# Helical recognition of a DUF177 protein

A surface that mixes carboxylates with hydrocarbon sets a binder two tasks: to cover the nonpolar side chains, and to leave the charged ones with either water or a suitable partner. The site considered here, on a DUF177 domain-containing protein from Cytophagales, is such a surface. Every structure and outcome below comes from computation, and none from a binding measurement.

Target sequence: MKVLDAYQIPIISLEDKSYRYSFEGGDDFFKAFEQEWVQKGKFQAEIELNKSATMIQVLMKIKGHLNLICDRSNEEFEFPLDIQEKLIYKYGDHFEDLGDNLFLIDRKEPKLDLSQDLYDFIALQVPMKKLHPRFVKPEDESAENEFLYTTAKDTDIPKTEEESIDPRWAALKKLTDNN

Starting minibinder, 75 residues: NRKKGRILTKKEKEELAHFQDNLEELQILIPIYKARVDALEAAGEDEALFEKNERTYFMTKRLARRAQSIIREIQ

Co-folded model of the target and the binder:
């Protein structure tokens, strides 16, 4: 798709040194993938590309937010993004995903397409239980426990089979259970 | 258990748990999406819907591989 072409870096004529690139994306970026995981947000990606005789290393720093729907209150909220990831492309005679963010790439490849990598790293940040920030305490405390004492007036709190898991996920995990 | 001779910070433990949960969910979804794709292919009624679900299936598999990579990186 033409929207995703903006996330390609021409590499065939680059010298062996470091380069920096900046990309931005919004709702049209997420919509282009037509996926249920992430559909709304805004981000800026800073890319450091280190080209050498044997490989290309790509360091990605992605900042921005997603617009998610709270599982408890069903209201839209902003979920912050602060991602750092590394990809390594070793030279070979074909493209292959070797796992562990390691790839083979043809020496003659004219462009490096980062659109799918950007989407994947962002999508993996989505928490299983999406909560509006007002229900989340500081990192080392549970906002849910404190809030329950204030609003519920009752210590009889229902427990899920899995902590902080969306009930839909618990049902799906049971279907493929191999505990 | 998962200790590899390195002590993880509280932040690292939370990140690890997050991606491990994501990986478990993705592994559950993979056969579900595969079955959906196979059903749409057999029906042959809506090429656009089939292609969309096929992309979702392959993306789910790719996300699982990336989650494994991130887990390994944290540890």
């Amino acid at each position: 798709m033409k929207v995703l072409d903006a996330y390609q870096i021409p590499i065939i004529s680059l010298e062996d040194k470091s380069y920096r690139y900046s990309f931005e994306g919004g709702d049209d970026f997420f919509k282009a993938f037509e996926q249920e995981w992430v559909q709304k947000g805004k981000f800026q990606a800073e890319i450091e590309l280190n080209k050498s005789a044997t490989m290309i290393q790509v360091l990605m720093k992605i900042k921005g937010h997603l617009n998610l729907i709270c599982d408890r209150s069903n209201e839209e909220f902003e979920f912050p993004l602060d991602i750092q990831e590394k990809l390594i492309y070793k030279y070979g005679d074909h493209f292959e995903d070797l796992g562990d963010n390691l790839f083979l790439i043809d020496r003659k490849e004219p462009k490096l397409d980062l659109s799918q990598d950007l989407y994947d790293f962002i999508a993996l940040q989505v928490p299983m239980k999406k909560l509006h920030p007002r229900f989340v305490k500081p990192e080392d405390e549970s906002a849910e426990n404190e809030f329950l004492y204030t609003t519920a007036k009752d210590t009889d709190i229902p427990k899920t089979e899995e902590e902080s898991i969306d009930p839909r996920w618990a049902a799906l995990k049971k279907l493929t259970d191999n505990n | 258990n998962r200790k590899k001779g390195r002590i993880l910070t509280k932040k690292e433990k939370e990140e690890l748990a997050h991606f491990q949960d994501n990986l478990e969910e993705l592994q559950i979804l993979i056969p579900i999406y595969k079955a959906r794709v196979d059903a749409l292919e057999a029906a042959g009624e809506d090429e656009a819907l089939f292609e969309k679900n096929e992309r979702t299936y392959f993306m789910t598999k790719r996300l699982a591989r990336r989650a494994q990579s991130i887990i390994r990186e944290i540890q």

The binder presents two helices. The first lies against the target's W37, L124 and M128, while the second crosses a stretch rich in aspartates. Each variant is compared with the parent sequence, meaning the best design up to that point.

## The contacts around W37 and D120

The first variant combines L26F and L29E in helix 1, where L26 rests against the target's W37 and L29 only grazes it. Predicted binding is essentially unchanged. F26 retains W37 and also reaches L124, while E29 lies against the target's W169. There appears to be room for an aromatic ring at position 26, though the two effects could offset each other. The parent stays.

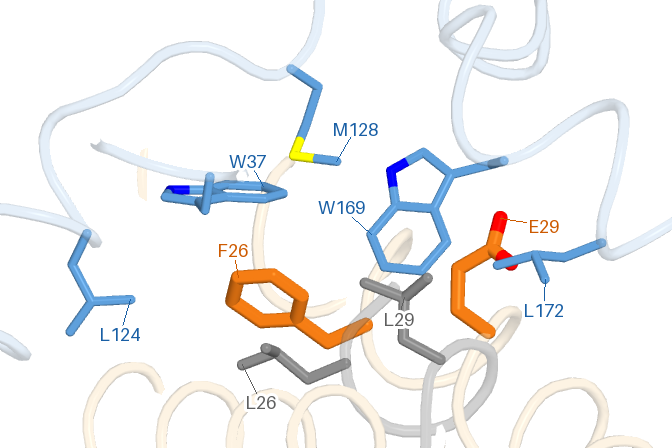
L26F and L29E near the target's W37, L124, M128 and W169, with old side chains in gray, new ones in orange and target residues in blue. The close-ups each come from a single predicted structure, whose polar contacts are dashed; the text counts only contacts that most of the models share.

In helix 2, T56Y replaces a hydrogen-bond partner of the target's Q35, and R62K replaces an arginine that hydrogen-bonds to Q116 and forms a salt bridge with D120. Together they are predicted to weaken binding severely, and are dropped. No reliable bound arrangement emerges, so new contacts cannot be assigned. Tyrosine is much bulkier than threonine, and lysine has fewer hydrogen-bond donors than arginine; either could matter.

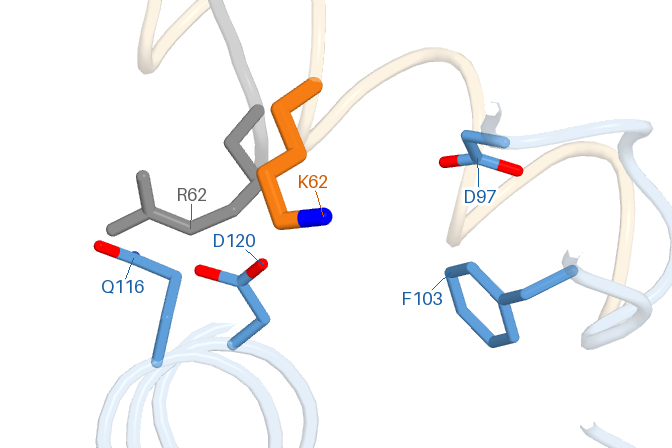
R62K with the target's D97, F103, Q116 and D120.

L26P alters only the leucine that meets the target's W37. This replacement is expected to hurt and is not kept. The proline contacts W169 instead, and a new hydrogen bond from binder R66 to target N101 does not compensate. Lacking a backbone NH, proline probably disturbs the helix as well as giving up the W37 contact.

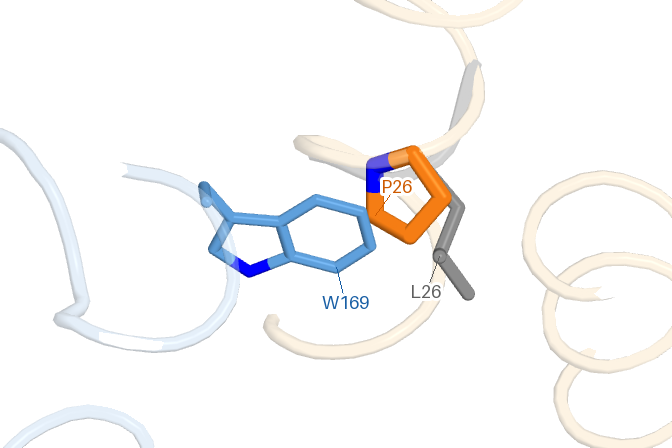
L26P and the target's W169, with the old binder overlaid on the new pose.

I28Q changes a residue with no persistent target contact, and the accompanying A67V enlarges one at the edge of the target's L124. The result is a poorer predicted binder, so the parent stands. Q28 remains unengaged and V67 presses against L124, but binder L63 loses the target's A123. A β-branched side chain may fit this helical position badly, although its effect is not isolated.

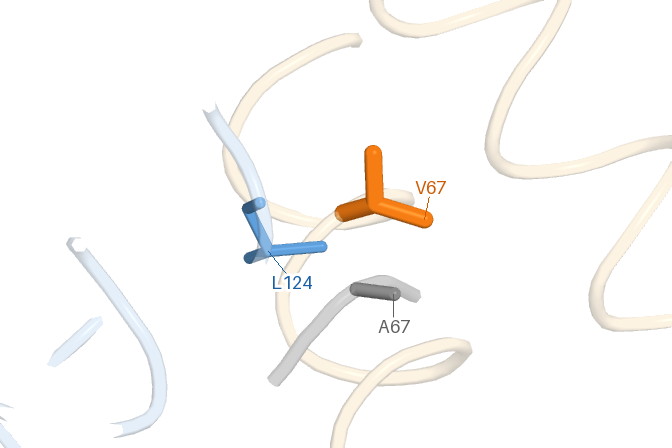
A67V beside the target's L124.

## The acidic edge

Near the end of helix 2, E73 sits close to another carboxylate, the target's E85. The replacement E73L is predicted to strengthen binding, and it enters the parent sequence. The binder shifts, bringing L73 against the target's D100 and N101. Since these new neighbors are polar, relief of charge repulsion is a likelier explanation than hydrophobic burial.

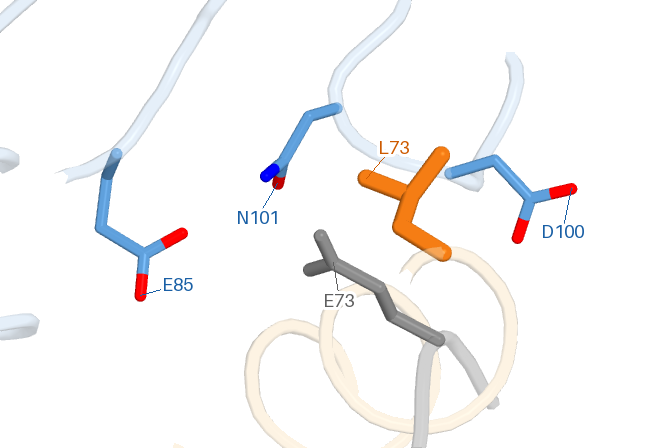
E73L with the target's E85, D100 and N101.

The next variant pairs I28R, at a position still free of lasting contacts, with R65F, which removes an arginine that binds both the carboxylate and the backbone of the target's D97. Expected affinity stays about level, and neither is adopted. In an altered pose, R28 finds no partner and F65 lies along the target's D97, L98 and G99. The ring's packing may make up for the lost polar bonds.

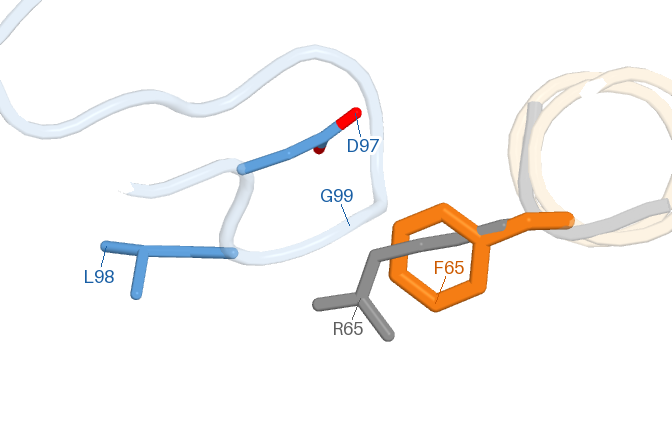
R65F with the target's D97, L98 and G99.

## Helix 1 and the surface around M128

E15D shortens a side chain that makes no regular contact, while N22T removes an amide hydrogen-bonded to the backbone of the target's L124. The pair is expected neither to help nor to hurt, leaving the parent in place. The binder moves: D15 stays free, T22 merely brushes L124 and M128, and binder H18 no longer packs against target Q125. The contacts do not explain why these losses cost so little.

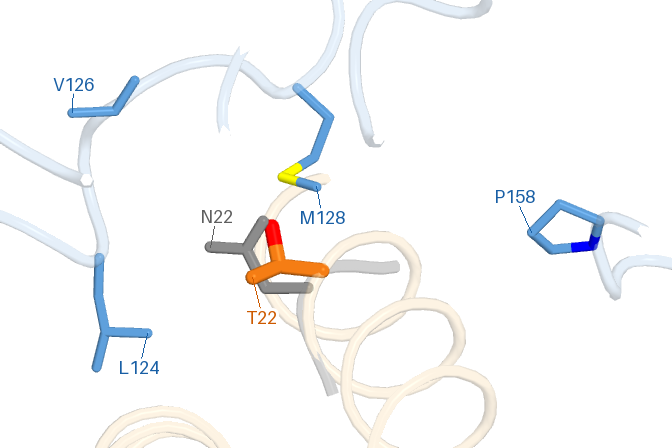
N22T near the target's L124, V126 and M128.

I28R now appears alone, replacing the same unengaged isoleucine. It makes no appreciable difference to predicted binding and is set aside. Although the pose changes, the arginine gains no stable partner. This suggests that it was not masking a substantial effect of R65F earlier.

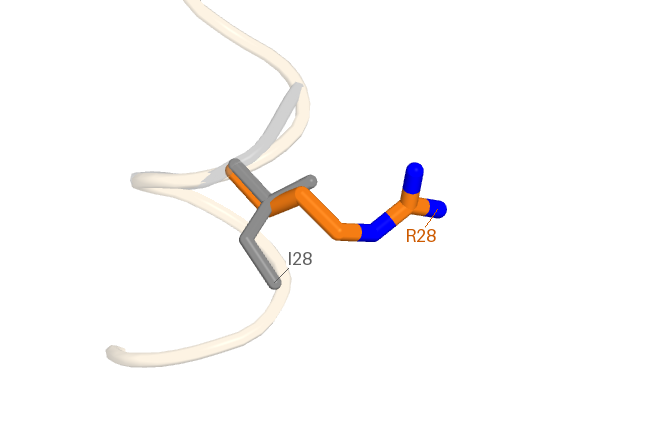
I28R, with the old binder overlaid on the new pose and no target residue near enough to draw.

I7P changes a binder loop residue with no sustained target contact. With it comes E25V, at a glutamate that lies on the target's M128 and hydrogen-bonds to Y149. This combination is predicted to boost binding, and both replacements are carried forward.

P7 makes no lasting contact, whereas V25 packs against M128 and K129. As the binder resettles, its D21 meets K129, its E24 forms a salt bridge with that lysine, and its N22 hydrogen-bonds to the M128 backbone. Valine plausibly suits the methionine and the lysine's hydrocarbon stem, leaving nearby acids to meet the charge. Proline may also stiffen the loop, so the credit cannot be divided.

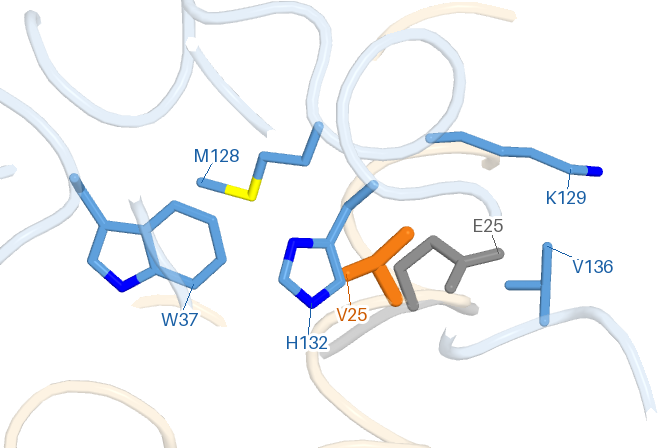
E25V near the target's W37, M128 and K129, with the old binder overlaid on the new pose.

## L124 and the periphery

In the new parent, F19 and A67 both pack against the target's L124, one from each helix. Introducing F19N and A67E is expected to reduce affinity sharply, and the variant is discarded. N19 loses hold of the target, while E67 puts a carboxylate beside the leucine. The pose shifts, breaking the hydrogen bond from binder H18 to the Q125 backbone and parting binder I28 and I70 from target F135 and F121, respectively. The likely cause is polar groups displacing nonpolar cover around L124, though neither replacement is tested alone.

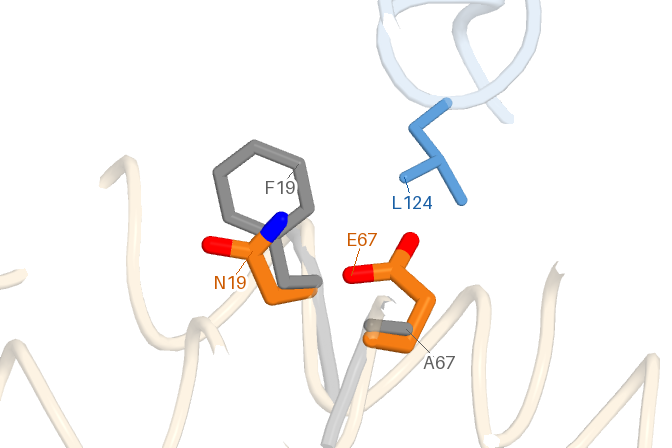
F19N and A67E around the target's L124, with the old binder overlaid on the new pose.

V37L and L40F enlarge two helix 1 residues that have no consistent contact with the target. Predicted binding hardly moves, and the parent is retained. Neither new side chain engages the target, and binder L63 slips off A123 as the pose adjusts. Added bulk seems to offer little where it has nothing to cover.

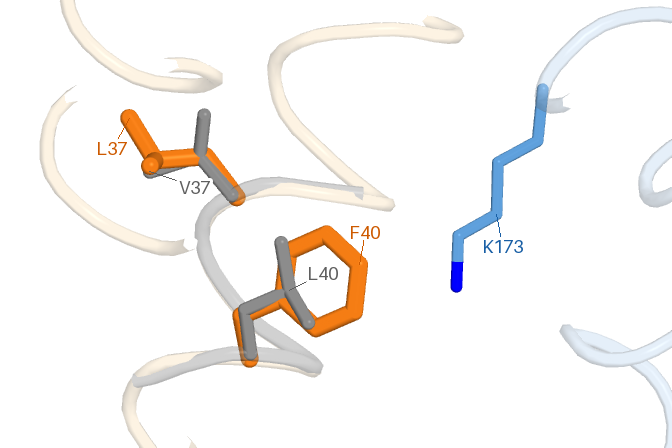
V37L and L40F with the target's K173, the old binder overlaid on the new pose.

## The flanks of the interface

R62H replaces the arginine bound to the target's Q116 and D120, and R72Q removes a salt bridge to its D100. The variant is a comparable predicted binder and does not displace the parent. In a shifted pose, H62 hydrogen-bonds to D120 and packs against it, Q116 and L172. Q72 keeps only a glancing contact with D100, and binder L63 leaves A123. Neither salt bridge appears indispensable, perhaps because water competes well for such charges.

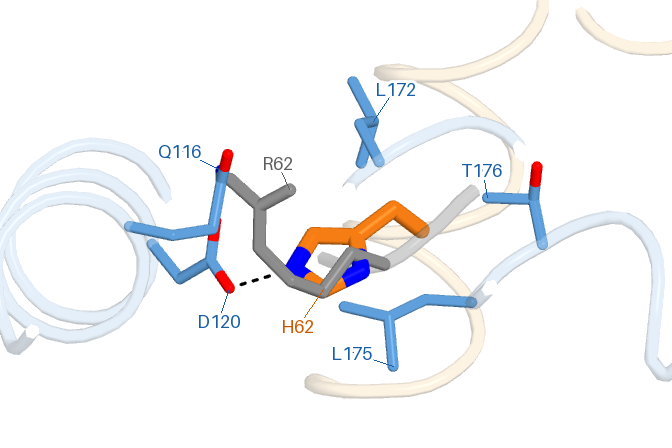
R62H with the target's Q116, D120 and L172.

I28E replaces an isoleucine that now rests on the target's F135, while A39V changes a residue with no settled contact. Affinity is expected to remain similar, so both are left behind. Neither E28 nor V39 holds a target contact, and the repositioned binder also loses L29's contact with F135. That aromatic ring apparently contributes little.

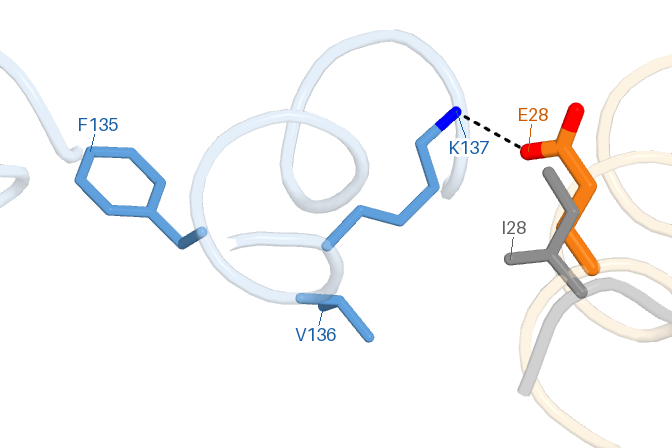
I28E near the target's F135, V136 and K137.

I28L exchanges the same F135-contacting isoleucine for its isomer. Again there is no clear predicted change, and the parent stays. L28 fails to keep the contact, while a shift brings binder R72 closer against target D100. The result supports a peripheral role for position 28.

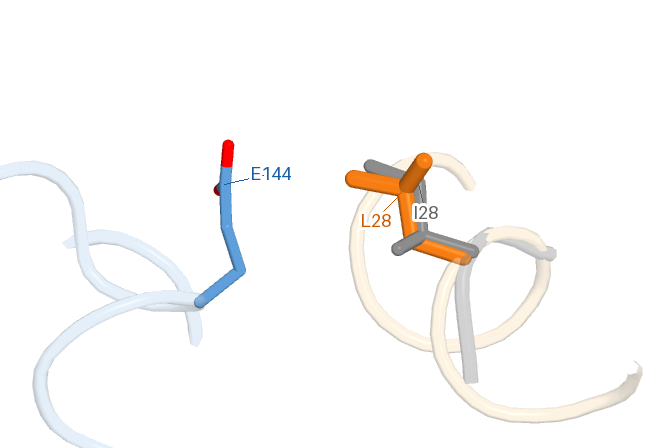
I28L and the target's E144, with the old binder overlaid on the new pose.

R62H by itself replaces the arginine that pairs with the target's D120 and hydrogen-bonds to Q116. It leaves predicted binding about where it was and is not adopted. H62 again hydrogen-bonds to D120 and packs with Q116 and L172. The binder moves, gaining packing from its R55 to W169 and its F58 to K173, but losing packing against the target's A123, D97 and D117. These exchanges may roughly balance.

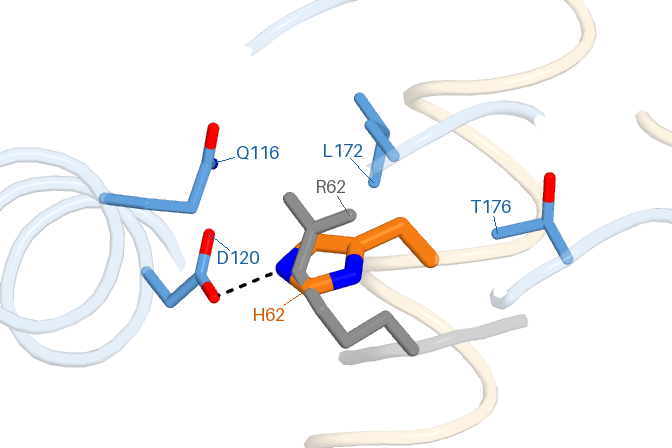
R62H near the target's Q116, D120, L172 and T176.

## The complete interface

The best design carries I7P, E25V and E73L. It is a far better predicted binder than the starting sequence, and its interface is modelled with confidence.

Final sequence: NRKKGRPLTKKEKEELAHFQDNLEVLQILIPIYKARVDALEAAGEDEALFEKNERTYFMTKRLARRAQSIIRLIQ

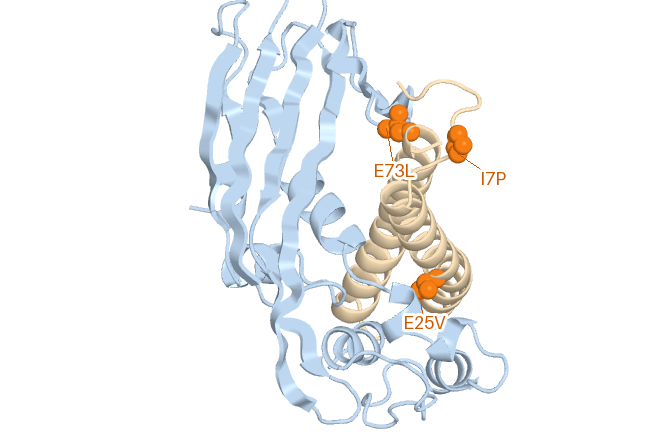
The final complex, with the target in pale blue, the binder in pale orange and side chains that differ from the start as orange spheres.

The predictions favor nonpolar cover for the target's L124, supplied by binder F19, L63 and a small A67, and for W37 and M128, supplied by L26 and V25. Along helix 1, binder H18 and N22 hydrogen-bond to the target backbone, though threonine is tolerated at 22, and D21 and E24 complement the target's K129.

On helix 2, binder R66 pairs with the target's D117 and D120, but no variant tests its importance. The other arginines appear negotiable: histidine serves at 62, phenylalanine at 65 and glutamine at 72. Position 73 does better in the predictions with neutral leucine than with an acid near the target's E85, while positions 28, 37, 39 and 40 offer little leverage.

The predictions argue against proline at binder position 26 and against polar replacements at 19 and 67 together. They also disfavor T56Y with R62K and I28Q with A67V, without establishing which member of either pair is responsible.